# Tuning an antibody Fv against a DUF2314 domain-containing protein

The target, a DUF2314 domain-containing protein from unclassified Caudoviricetes: MLRQKISFINGEEMNRLHPATFEIPSENFRRNVPDGAYVKVGLKKEGEMSERFWAKVTKSRVVDGNIRYEAEVSNDLVFYNYKFGDKIGFGPENVLGYTEN

The starting Fv, numbered sequentially along each chain: VH: EVQLVQSGAEVKKPGSSVKVSCKASGYTKGIYDIHWVRQAPGQGLEWIGYITTDAVYTKYAQKFQGRVTLTSDKSTSTAYMELSSLRSEDTAVYYCAREISSNYILYVWGQGTTVTVSS VL: DIQMTQSPSSLSASVGDRVTITCRASEHVDNYLSWYQQKPGKVPKLLIYNANADPEGVPSRFSGSGSGTDFTLTISSLQPEDVATYYCQHGFYLPPTFGQGTRLEIK

The two are predicted to dock like this:
Amino acid sequence: MLRQKISFINGEEMNRLHPATFEIPSENFRRNVPDGAYVKVGLKKEGEMSERFWAKVTKSRVVDGNIRYEAEVSNDLVFYNYKFGDKIGFGPENVLGYTEN
Amino acid sequence: EVQLVQSGAEVKKPGSSVKVSCKASGYTKGIYDIHWVRQAPGQGLEWIGYITTDAVYTKYAQKFQGRVTLTSDKSTSTAYMELSSLRSEDTAVYYCAREISSNYILYVWGQGTTVTVSS
Amino acid sequence: DIQMTQSPSSLSASVGDRVTITCRASEHVDNYLSWYQQKPGKVPKLLIYNANADPEGVPSRFSGSGSGTDFTLTISSLQPEDVATYYCQHGFYLPPTFGQGTRLEIK
């Protein structure tokens, strides 16, 4: 039996698979999230429920040519063991939402 | 543990506006989405929109875009829904609801606010 | 928008009956599906989330199943207090629309 890993939802992949219904922020926004901004991200584990939540971006950097965000969890999660203030990291492909504008 | 208490019933004339409040208790940390859902007499549930508790993010159903404004006051833990240009078909019970997470799972519901629009 | 269609619109059943209510989404919603119970004169109450999960305090006779576009709420043995209207609701993306409801009555 394969061991399942917790991962972030890939919003770019979901948008590609469901272009009419799974909307994500523009590529320009996702690649240029400012420090202090709140973004929506999600965790998943194969065979289990996913959970979307808010995170406050605290830092961005480039690692091996890829943008990486550091953020703080801004909810107490229900289905995964993360709490308000926990630190997480993700990329532009994982940004599922933000203030409209 | 979390409770949502809404403002009282309103009777309004067509063309006016209504502002319904939704006060939350029992939570102290994080950002949550407060959703607004209405139910016309004898009808089903209709989603209006949501706002984050820090008022940074809002989303509206397309049907209500331009007539609804959602606001939130973090210092009082109170969310507000204002619906303008009221019509008779806006007569409904208006609910606020807090989701468990941002999966749009509406776990805690307010008691509802009846808005009646009549001449 | 994703349309949620419930069947039947209403039904009447006897205490002890197994009751099945279906919900169909017009497009794929994965397992982002909730069921709500609204008893007469009361506010809606969450019964099922993520298609098949129960919140604390929901009687075990309620169960959910399905994924994608076809979902089912089952009451294994109907009780008098289950008289209500039942709504499905998707949470796949905005707007999180509701089904039109299924009114359940006791014969």
């Amino acid at each position: 039996m394969l061991r399942q890993k917790i991962s972030f939802i890939n919003g770019e992949e979901m948008n590609r698979l469901h272009p009419a219904t799974f909307e994500i922020p523009s590529e320009n926004f996702r690649r240029n999230v400012p420090d202090g901004a709140y973004v929506k991200v999600g965790l998943k584990k194969e065979g289990e429920m996913s959970e979307r939540f808010w995170a406050k971006v605290t830092k961005s950097r480039v690692v091996d040519g890829n943008i990486r965000y550091e953020a703080e969890v801004s909810n107490d999660l229900v289905f995964y063991n993360y709490k308000f203030g926990d630190k997480i990291g993700f990329g532009p492909e994982n940004v599922l939402g933000y203030t409209e504008n | 543990e979390v409770q949502l208490v809404q403002s009282g019933a309103e009777v309004k004339k067509p063309g006016s506006s209504v502002k319904v409040s939704c006060k939350a208790s029992g939570y102290t940390k994080g950002i949550y989405d407060i959703h607004w859902v209405r139910q016309a007499p004898g009808q089903g549930l209709e989603w209006i929109g949501y706002i984050t508790t820090d008022a940074v993010y809002t989303k509206y159903a397309q049907k209500f875009q331009g007539r609804v404004t959602l606001t939130s006051d973090k210092s009082t833990s109170t969310a507000y829904m204002e619906l303008s240009s009221l019509r008779s078909e806006d007569t409904a019970v208006y609910y606020c609801a807090r989701e468990i997470s941002s999966n749009y799972i509406l776990y805690v519901w307010g008691q509802g606010t009846t808005v009646t629009v009549s001449s | 928008d994703i349309q949620m269609t419930q069947s039947p619109s209403s039904l009447s059943a006897s205490v002890g009956d197994r009751v099945t209510i279906t919900c169909r989404a017009s497009e794929h919603v994965d397992n982002y599906l909730s069921w709500y119970q609204q008893k007469p004169g009361k506010v809606p109450k969450l019964l099922i989330y993520n298609a098949n999960a129960d919140p604390e305090g929901v009687p075990s006779r309620f169960s959910g199943s399905g994924s994608g576009t076809d979902f089912t709420l089952t009451i294994s043995s109907l009780q008098p207090e289950d008289v209500a209207t039942y709504y499905c609701q998707h949470g796949f993306y905005l707007p999180p629309t509701f089904g039109q409801g299924t009114r359940l009555e006791i014969k």

Every structure here is predicted, and every verdict on binding is computed from those structures, not measured.

## Candidate 1: VH S101A and VL Y93L

Our model suggests that VH S101A with VL Y93L hinders recognition of the target. In the starting design, VH Ser101 in CDR-H3 rests against target Glu51, and VL Tyr93 in CDR-L3 against target Thr21. Each mutation removes a hydroxyl, but the candidate has no reliable pose to show whether that matters.

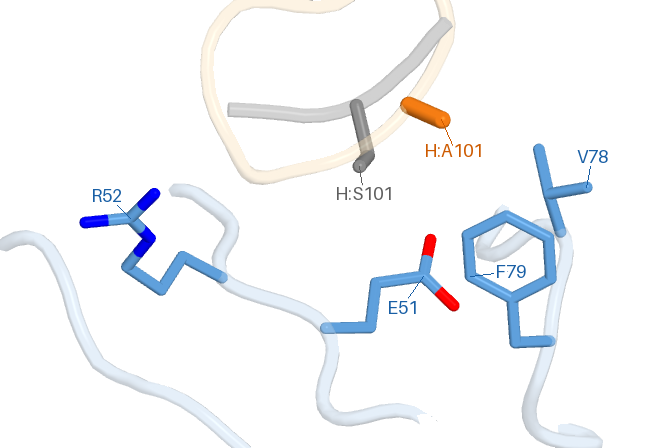
VH S101A, overlaid on the earlier pose near target Glu51 and Arg52, with the old side chain gray, the new one orange and target residues blue. Throughout, dashed lines are the polar contacts of just the one model drawn; the discussion ignores those that don't recur across predictions.

## Candidate 2: VH K29I/I31V and VL A53F

VH K29I/I31V with VL A53F is predicted to destabilize the complex greatly. In CDR-H1, VH Lys29 lies against target Phe84, while VH Ile31 packs against target Tyr38 and Trp54 and hydrogen-bonds through its backbone to Ser74 and Asn75. VL Ala53 only grazes target Met49. The candidate cannot be placed with confidence, so the cause stays open.

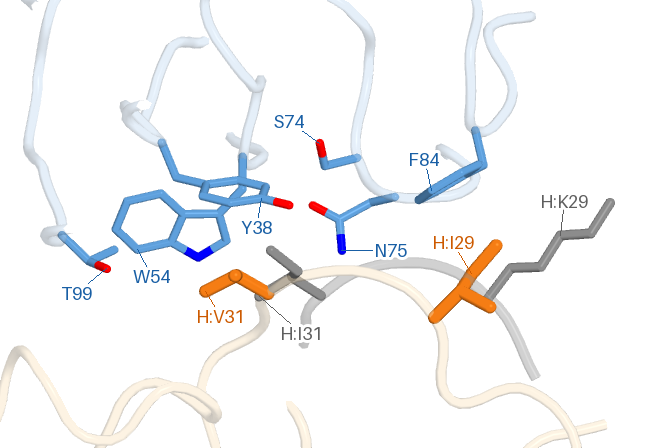
VH K29I/I31V near target Tyr38, Trp54 and Phe84.

## Candidate 3: VH Y57L/S102D and VL Y49E

If the binder takes on VH Y57L/S102D and VL Y49E, its engagement with the target will likely be impaired. VH Tyr57 in CDR-H2 brushes target Tyr98 and Thr99, and VH Ser102 pairs its backbone with target Arg52. The framework's VL Tyr49 leans on target Met49 and Phe79, greasy neighbors that plausibly disfavor glutamate. No dependable pose emerges to check this, and the starting design stays.

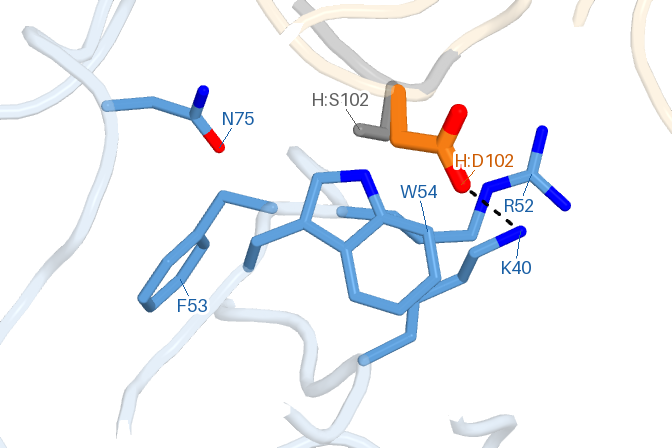
VH S102D near target Lys40, Arg52 and Trp54.

## Candidate 4: VH D33E and VL Y93H

Our model suggests that VH D33E with VL Y93H enhances recognition. VH Glu33 keeps the aspartate's salt bridge to target Lys40 and hydrogen bond to Trp54, and VH Tyr104 gains a bond to that lysine.

Where the tyrosine only packed against target Thr21, VL His93 lies along Thr21, Phe22 and Glu23 and bonds to the backbone of Thr21 and Glu23. A compact ring with polar nitrogens seems suited to this loop, although either mutation could be responsible. Both carry forward.

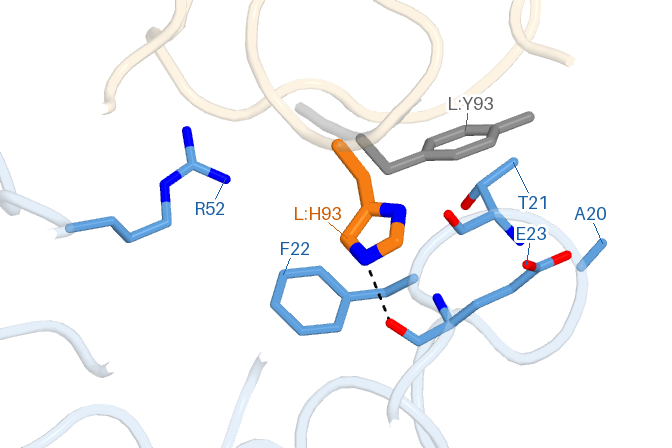
VL Y93H beside target Thr21, Phe22 and Glu23.

## Candidate 5: VH K29P/A55I and VL L94E

The predicted outcome of VH K29P/A55I with VL L94E is a much more stable complex. VH Ala55 in CDR-H2 had no lasting contact, whereas isoleucine reaches target Tyr38, Trp54 and Thr99. Covering that largely aromatic surface is a plausible source of the gain, though it is not tested alone. VH Pro29 still meets target Phe84, and VL position 94 stays clear of the target.

The gain comes even as VH Glu33 and Tyr104 let go of target Lys40, and VL His93 loses its bond to target Thr21. This becomes the best design so far.

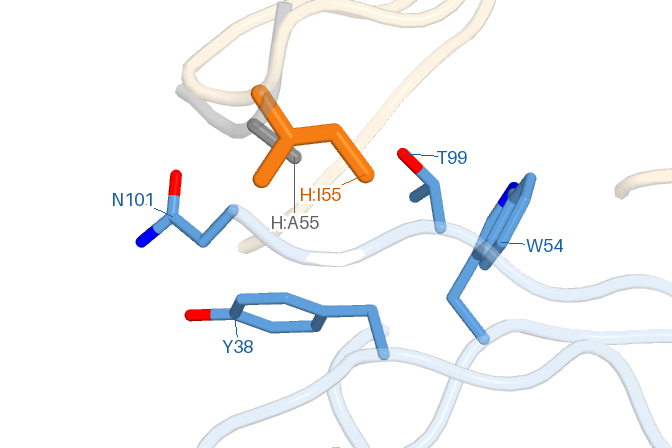
VH A55I beside target Tyr38, Trp54 and Thr99.

## Candidate 6: VH I55M and VL H28Y

With VH I55M and VL H28Y, engagement will likely be impaired. VL Tyr28 in CDR-L1 meets target His18 just as histidine did, but VH Met55 gives up the packing against target Tyr38, Trp54 and Thr99. Being hydrophobic may not be enough here: a branched side chain could settle where a flexible one does not.

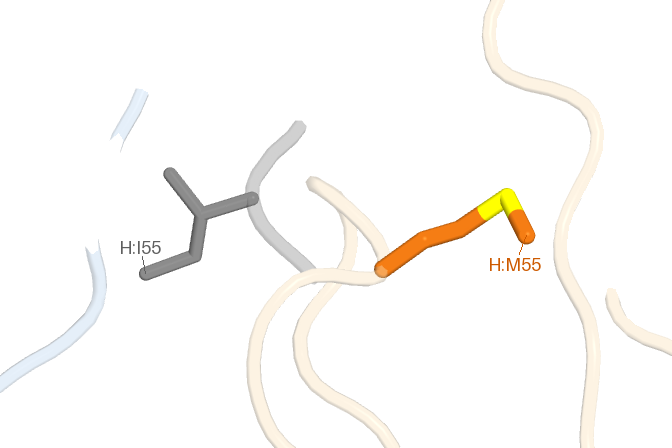
VH I55M, with the earlier binder overlaid on the new pose and no target residue near enough to draw.

## Candidate 7: VH P29E/S102M

Our model suggests that VH P29E/S102M has little effect on recognition. VH Glu29 touches target Phe84 as proline did. VH Met102 adds packing against target Phe53 and Trp54 but loses the backbone pairing with Arg52, and VH Ile31 loses its bond to target Asn75. These changes may cancel out, and the mutations are not kept.

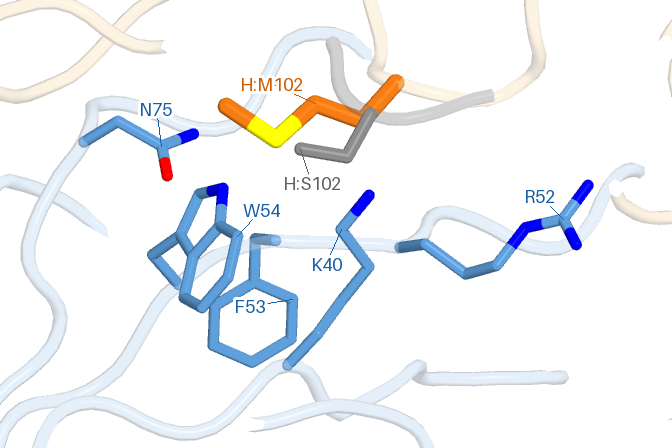
VH S102M among target Lys40, Arg52, Phe53 and Trp54.

## Candidate 8: VH G30R/N103Y

The modelled outcome of VH G30R/N103Y is a sharply destabilized complex. VH Gly30 sits at the edge of target Ser74 and Phe84. VH Asn103 hydrogen-bonds to the backbone of target Ser50 and Arg52, an arrangement a bulky ring would struggle to copy. Either enlargement could disturb the fit, but there is no trustworthy pose to consult.

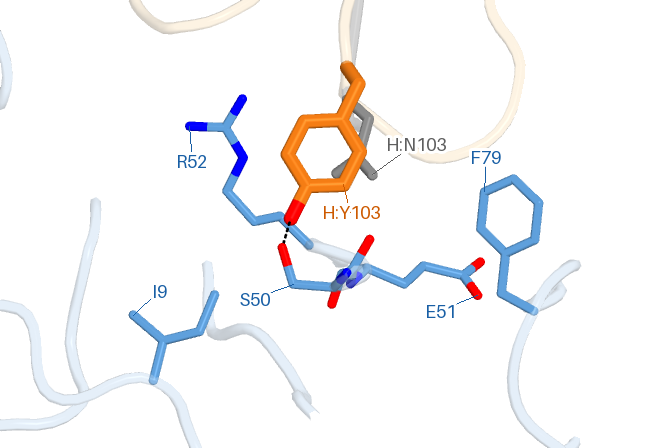
VH N103Y near target Ser50, Glu51 and Arg52.

## Candidate 9: VH Y57L/S102E/N103Q

If the binder takes on VH Y57L/S102E/N103Q, its engagement will likely be severely impaired. VH Glu102 looks attractive, adding a salt bridge to target Lys40 and a hydrogen bond to Trp54. However, VH Gln103 bonds to target Ser50 without asparagine's bonds to Arg52, and VH Leu57 keeps target Trp54 but loses Thr99.

Farther off, VL Phe92 loses its bond to target Arg52, and VL His93 slips from target Phe22 and Glu23. A new salt bridge apparently cannot offset such scattered losses.

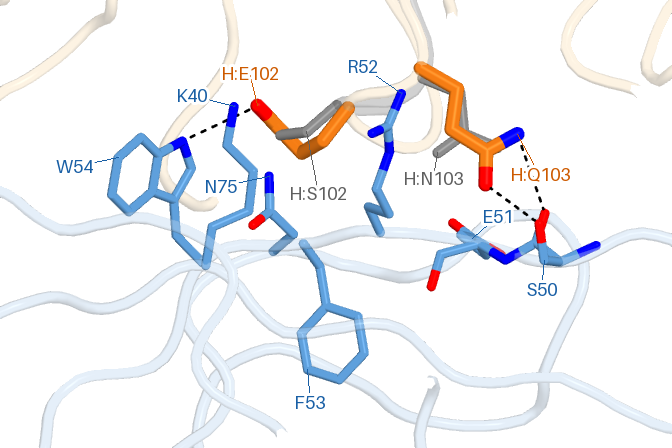
VH S102E/N103Q near target Lys40, Ser50, Arg52 and Trp54.

## Candidate 10: VH I31T/Y32H

Our model suggests that VH I31T/Y32H leaves recognition about the same. VH Thr31 keeps the backbone bond to target Ser74 but sheds isoleucine's packing and the bond to Asn75. VH His32 drops a faint contact with target Asn75 and Asp76. VH Thr52 gains a bond to target Trp54, while VH Ser102 loses its pairing with target Arg52. The contacts do not explain why so much loss costs so little, and neither mutation is kept.

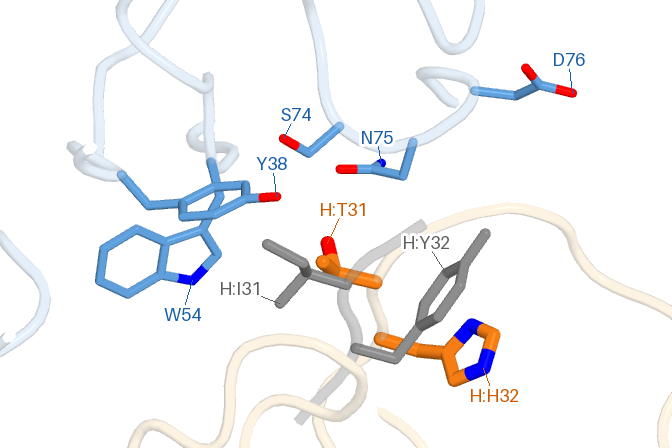
VH I31T/Y32H near target Tyr38, Trp54, Ser74 and Asn75.

## Candidate 11: VH V56G/S102A

VH V56G/S102A is predicted to leave the complex about as stable as before. VH Val56 only skimmed target Thr99, so glycine has little to lose. VH Ala102 still touches target Arg52 without the backbone pairing, and VH Tyr104 regains its bond to target Lys40. Neither original side chain appears essential, and the best design so far is unchanged.

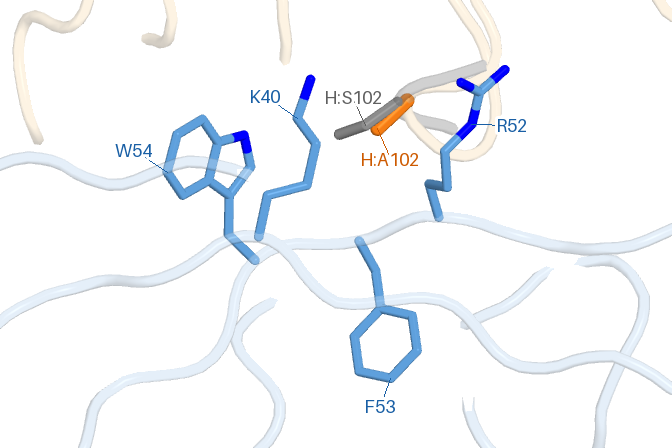
VH S102A near target Lys40 and Arg52.

## Candidate 12: VL G91N/P96L

With VL G91N/P96L, engagement will likely be enhanced. The mutated CDR-L3 sites hardly explain why: VL Asn91 makes the same backbone bond to target Arg52 as glycine, and VL position 96 has no stable target contact before or after.

The differences appear in CDR-H3. VH Ser101 now bonds to target Glu51, and VH Ser102 and Tyr104 to target Lys40, although VH Asn103 gives up a bond to target Arg52. The mutations may act by repositioning that neighboring loop. Both join the best design so far.

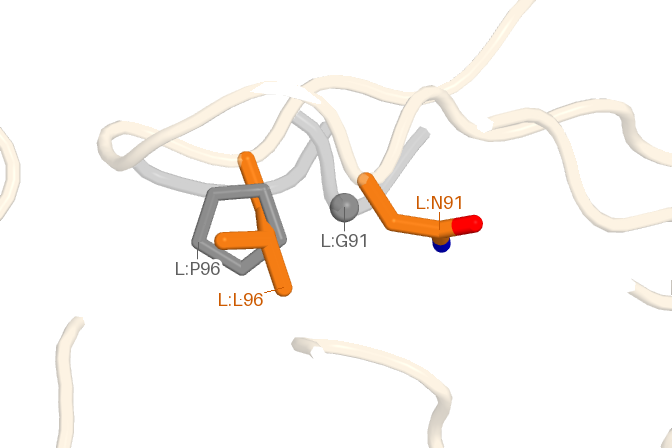
VL G91N/P96L, with no target residue near enough to draw.

## Candidate 13: VH E99D/S102A

Our model suggests that VH E99D/S102A makes little difference to recognition. VH position 99 stays off the target with either acid. VH Ala102 keeps the backbone pairing with target Arg52 and trades a bond to Lys40 for packing, while VH Glu33 and Tyr50 pick up that lysine. The serine hydroxyl again seems dispensable, but the pair is not adopted.

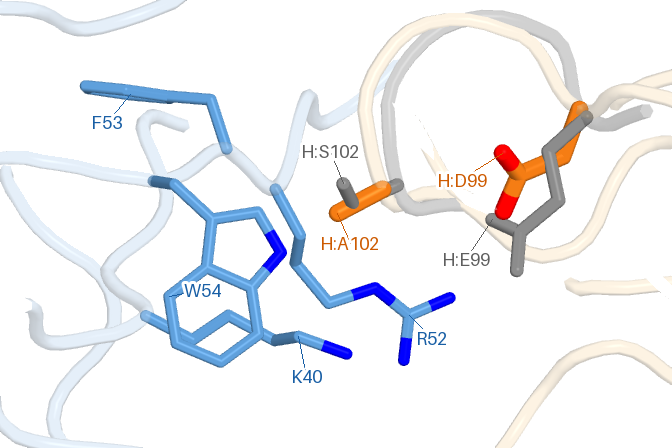
VH E99D/S102A, shown with target Lys40, Arg52 and Phe53.

## Candidate 14: VH G30L/V56H and VL F92Q

The computed outcome of VH G30L/V56H with VL F92Q is a far less stable complex. VL Phe92 nestles among target Met14, His18, Thr21 and Phe22. Glutamine loses all that packing and keeps only the backbone bond to target Arg52, which suggests the patch favors a large nonpolar ring.

The other mutations may share the cost. VH Leu30 and His56 make no lasting contact, so the backbone bond from VH position 56 to target Thr99 disappears. Next to position 30, VH Ile31 loses its bond to target Ser74.

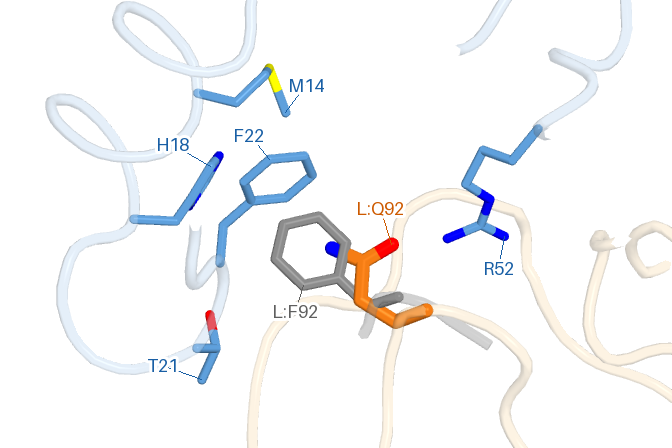
VL F92Q beside target Met14, His18, Thr21 and Phe22.

## Candidate 15: VH Y57H/N103D

If the binder takes on VH Y57H/N103D, its engagement will likely be impaired. VH His57 keeps target Trp54 and Thr99 but loses tyrosine's contact with Tyr98. VH Asp103 gains a salt bridge to target Arg52 yet drops the bond to the Ser50 backbone. It also puts a negative charge beside target Glu51, which may offset the new attraction.

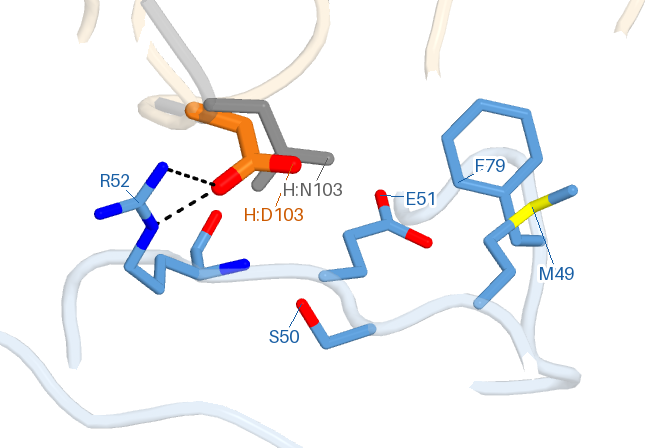
VH N103D near target Ser50, Glu51 and Arg52.

## Candidate 16: VH T52A/V56G

Our model suggests that VH T52A/V56G barely affects recognition. VH Ala52 still packs against target Trp54, so a small side chain seems sufficient. VH Gly56 loses the bond to target Thr99, perhaps balanced by VH Glu33 recovering its salt bridge to target Lys40. The best design so far stands.

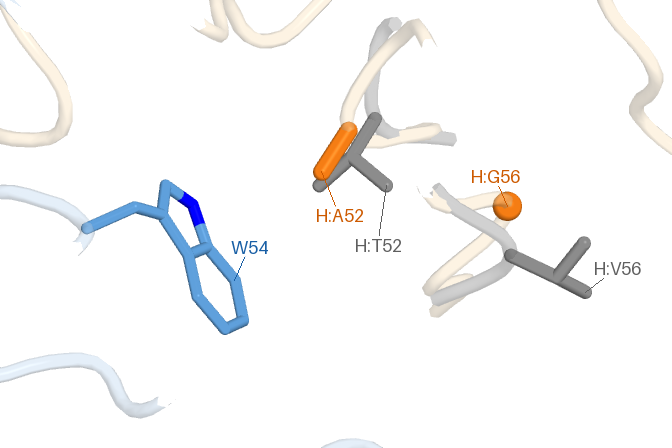
VH T52A/V56G near target Trp54.

## Candidate 17: VH S102P/I105Y and VL N50Y

VH S102P/I105Y with VL N50Y is predicted to leave stability essentially unchanged. Proline has no backbone NH, and VH Pro102 loses the pairing with target Arg52 while packing against Phe53, Trp54 and Asn75. VH Tyr105 reaches target Phe79 as VH Ile100 leaves it. VL Tyr50 stays on target Met49 and adds a bond to the Glu48 backbone. This looks like an even exchange, and the mutations are not kept.

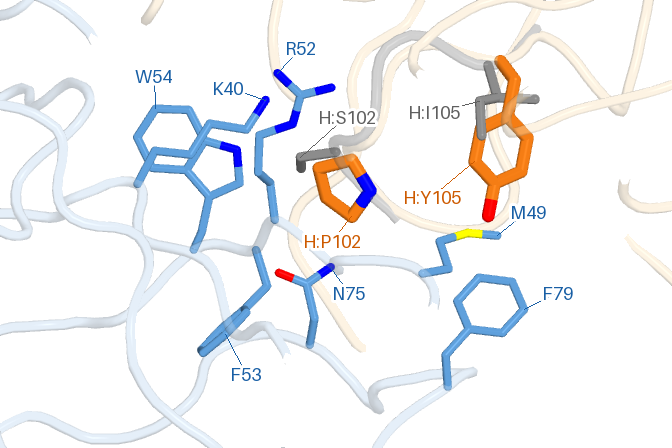
VH S102P/I105Y near target Arg52, Trp54 and Phe79.

## The resulting design

Candidate 12 is the best overall, carrying VH K29P/D33E/A55I and VL G91N/Y93H/L94E/P96L. It has a confidently modelled interface and is predicted to bind far better than the starting Fv.

Its sequence: VH: EVQLVQSGAEVKKPGSSVKVSCKASGYTPGIYEIHWVRQAPGQGLEWIGYITTDIVYTKYAQKFQGRVTLTSDKSTSTAYMELSSLRSEDTAVYYCAREISSNYILYVWGQGTTVTVSS VL: DIQMTQSPSSLSASVGDRVTITCRASEHVDNYLSWYQQKPGKVPKLLIYNANADPEGVPSRFSGSGSGTDFTLTISSLQPEDVATYYCQHNFHEPLTFGQGTRLEIK

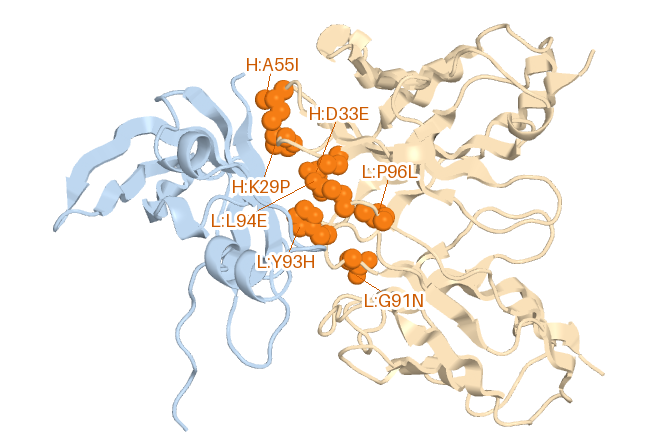
The final complex, with the target pale blue, the binder pale orange and side chains that differ from the start as orange spheres.

## What this target wants from a binder

The predictions favor nonpolar cover for target Tyr38, Trp54 and Thr99, with a branched isoleucine at VH 55 and tyrosine at VH 57. VH Ile31 adds to that cover, though threonine is tolerated. On the target's Met14-to-Glu23 stretch, they favor phenylalanine at VL 92 for packing and histidine at VL 93 for backbone hydrogen bonds. VL Tyr49 and VH Ile100 supply hydrophobic partners for target Phe79.

Around target Ser50 to Arg52, the favored contacts are largely backbone hydrogen bonds, with a small, neutral asparagine at VH 103 and support from VL Asn91 and Phe92. VL Asn91 and Leu96 seem to help indirectly. VH 102 accepts serine, alanine, methionine or proline, and VH 52 and 56 can shrink.

The predictions argue against acids at VH 102 or 103, even when they form salt bridges, and against enlarging VH Gly30 or Asn103, shrinking VH Tyr57, or replacing VH Ile55 with methionine or VL Phe92 with glutamine. Every candidate combines mutations, so these single-position preferences remain inferences.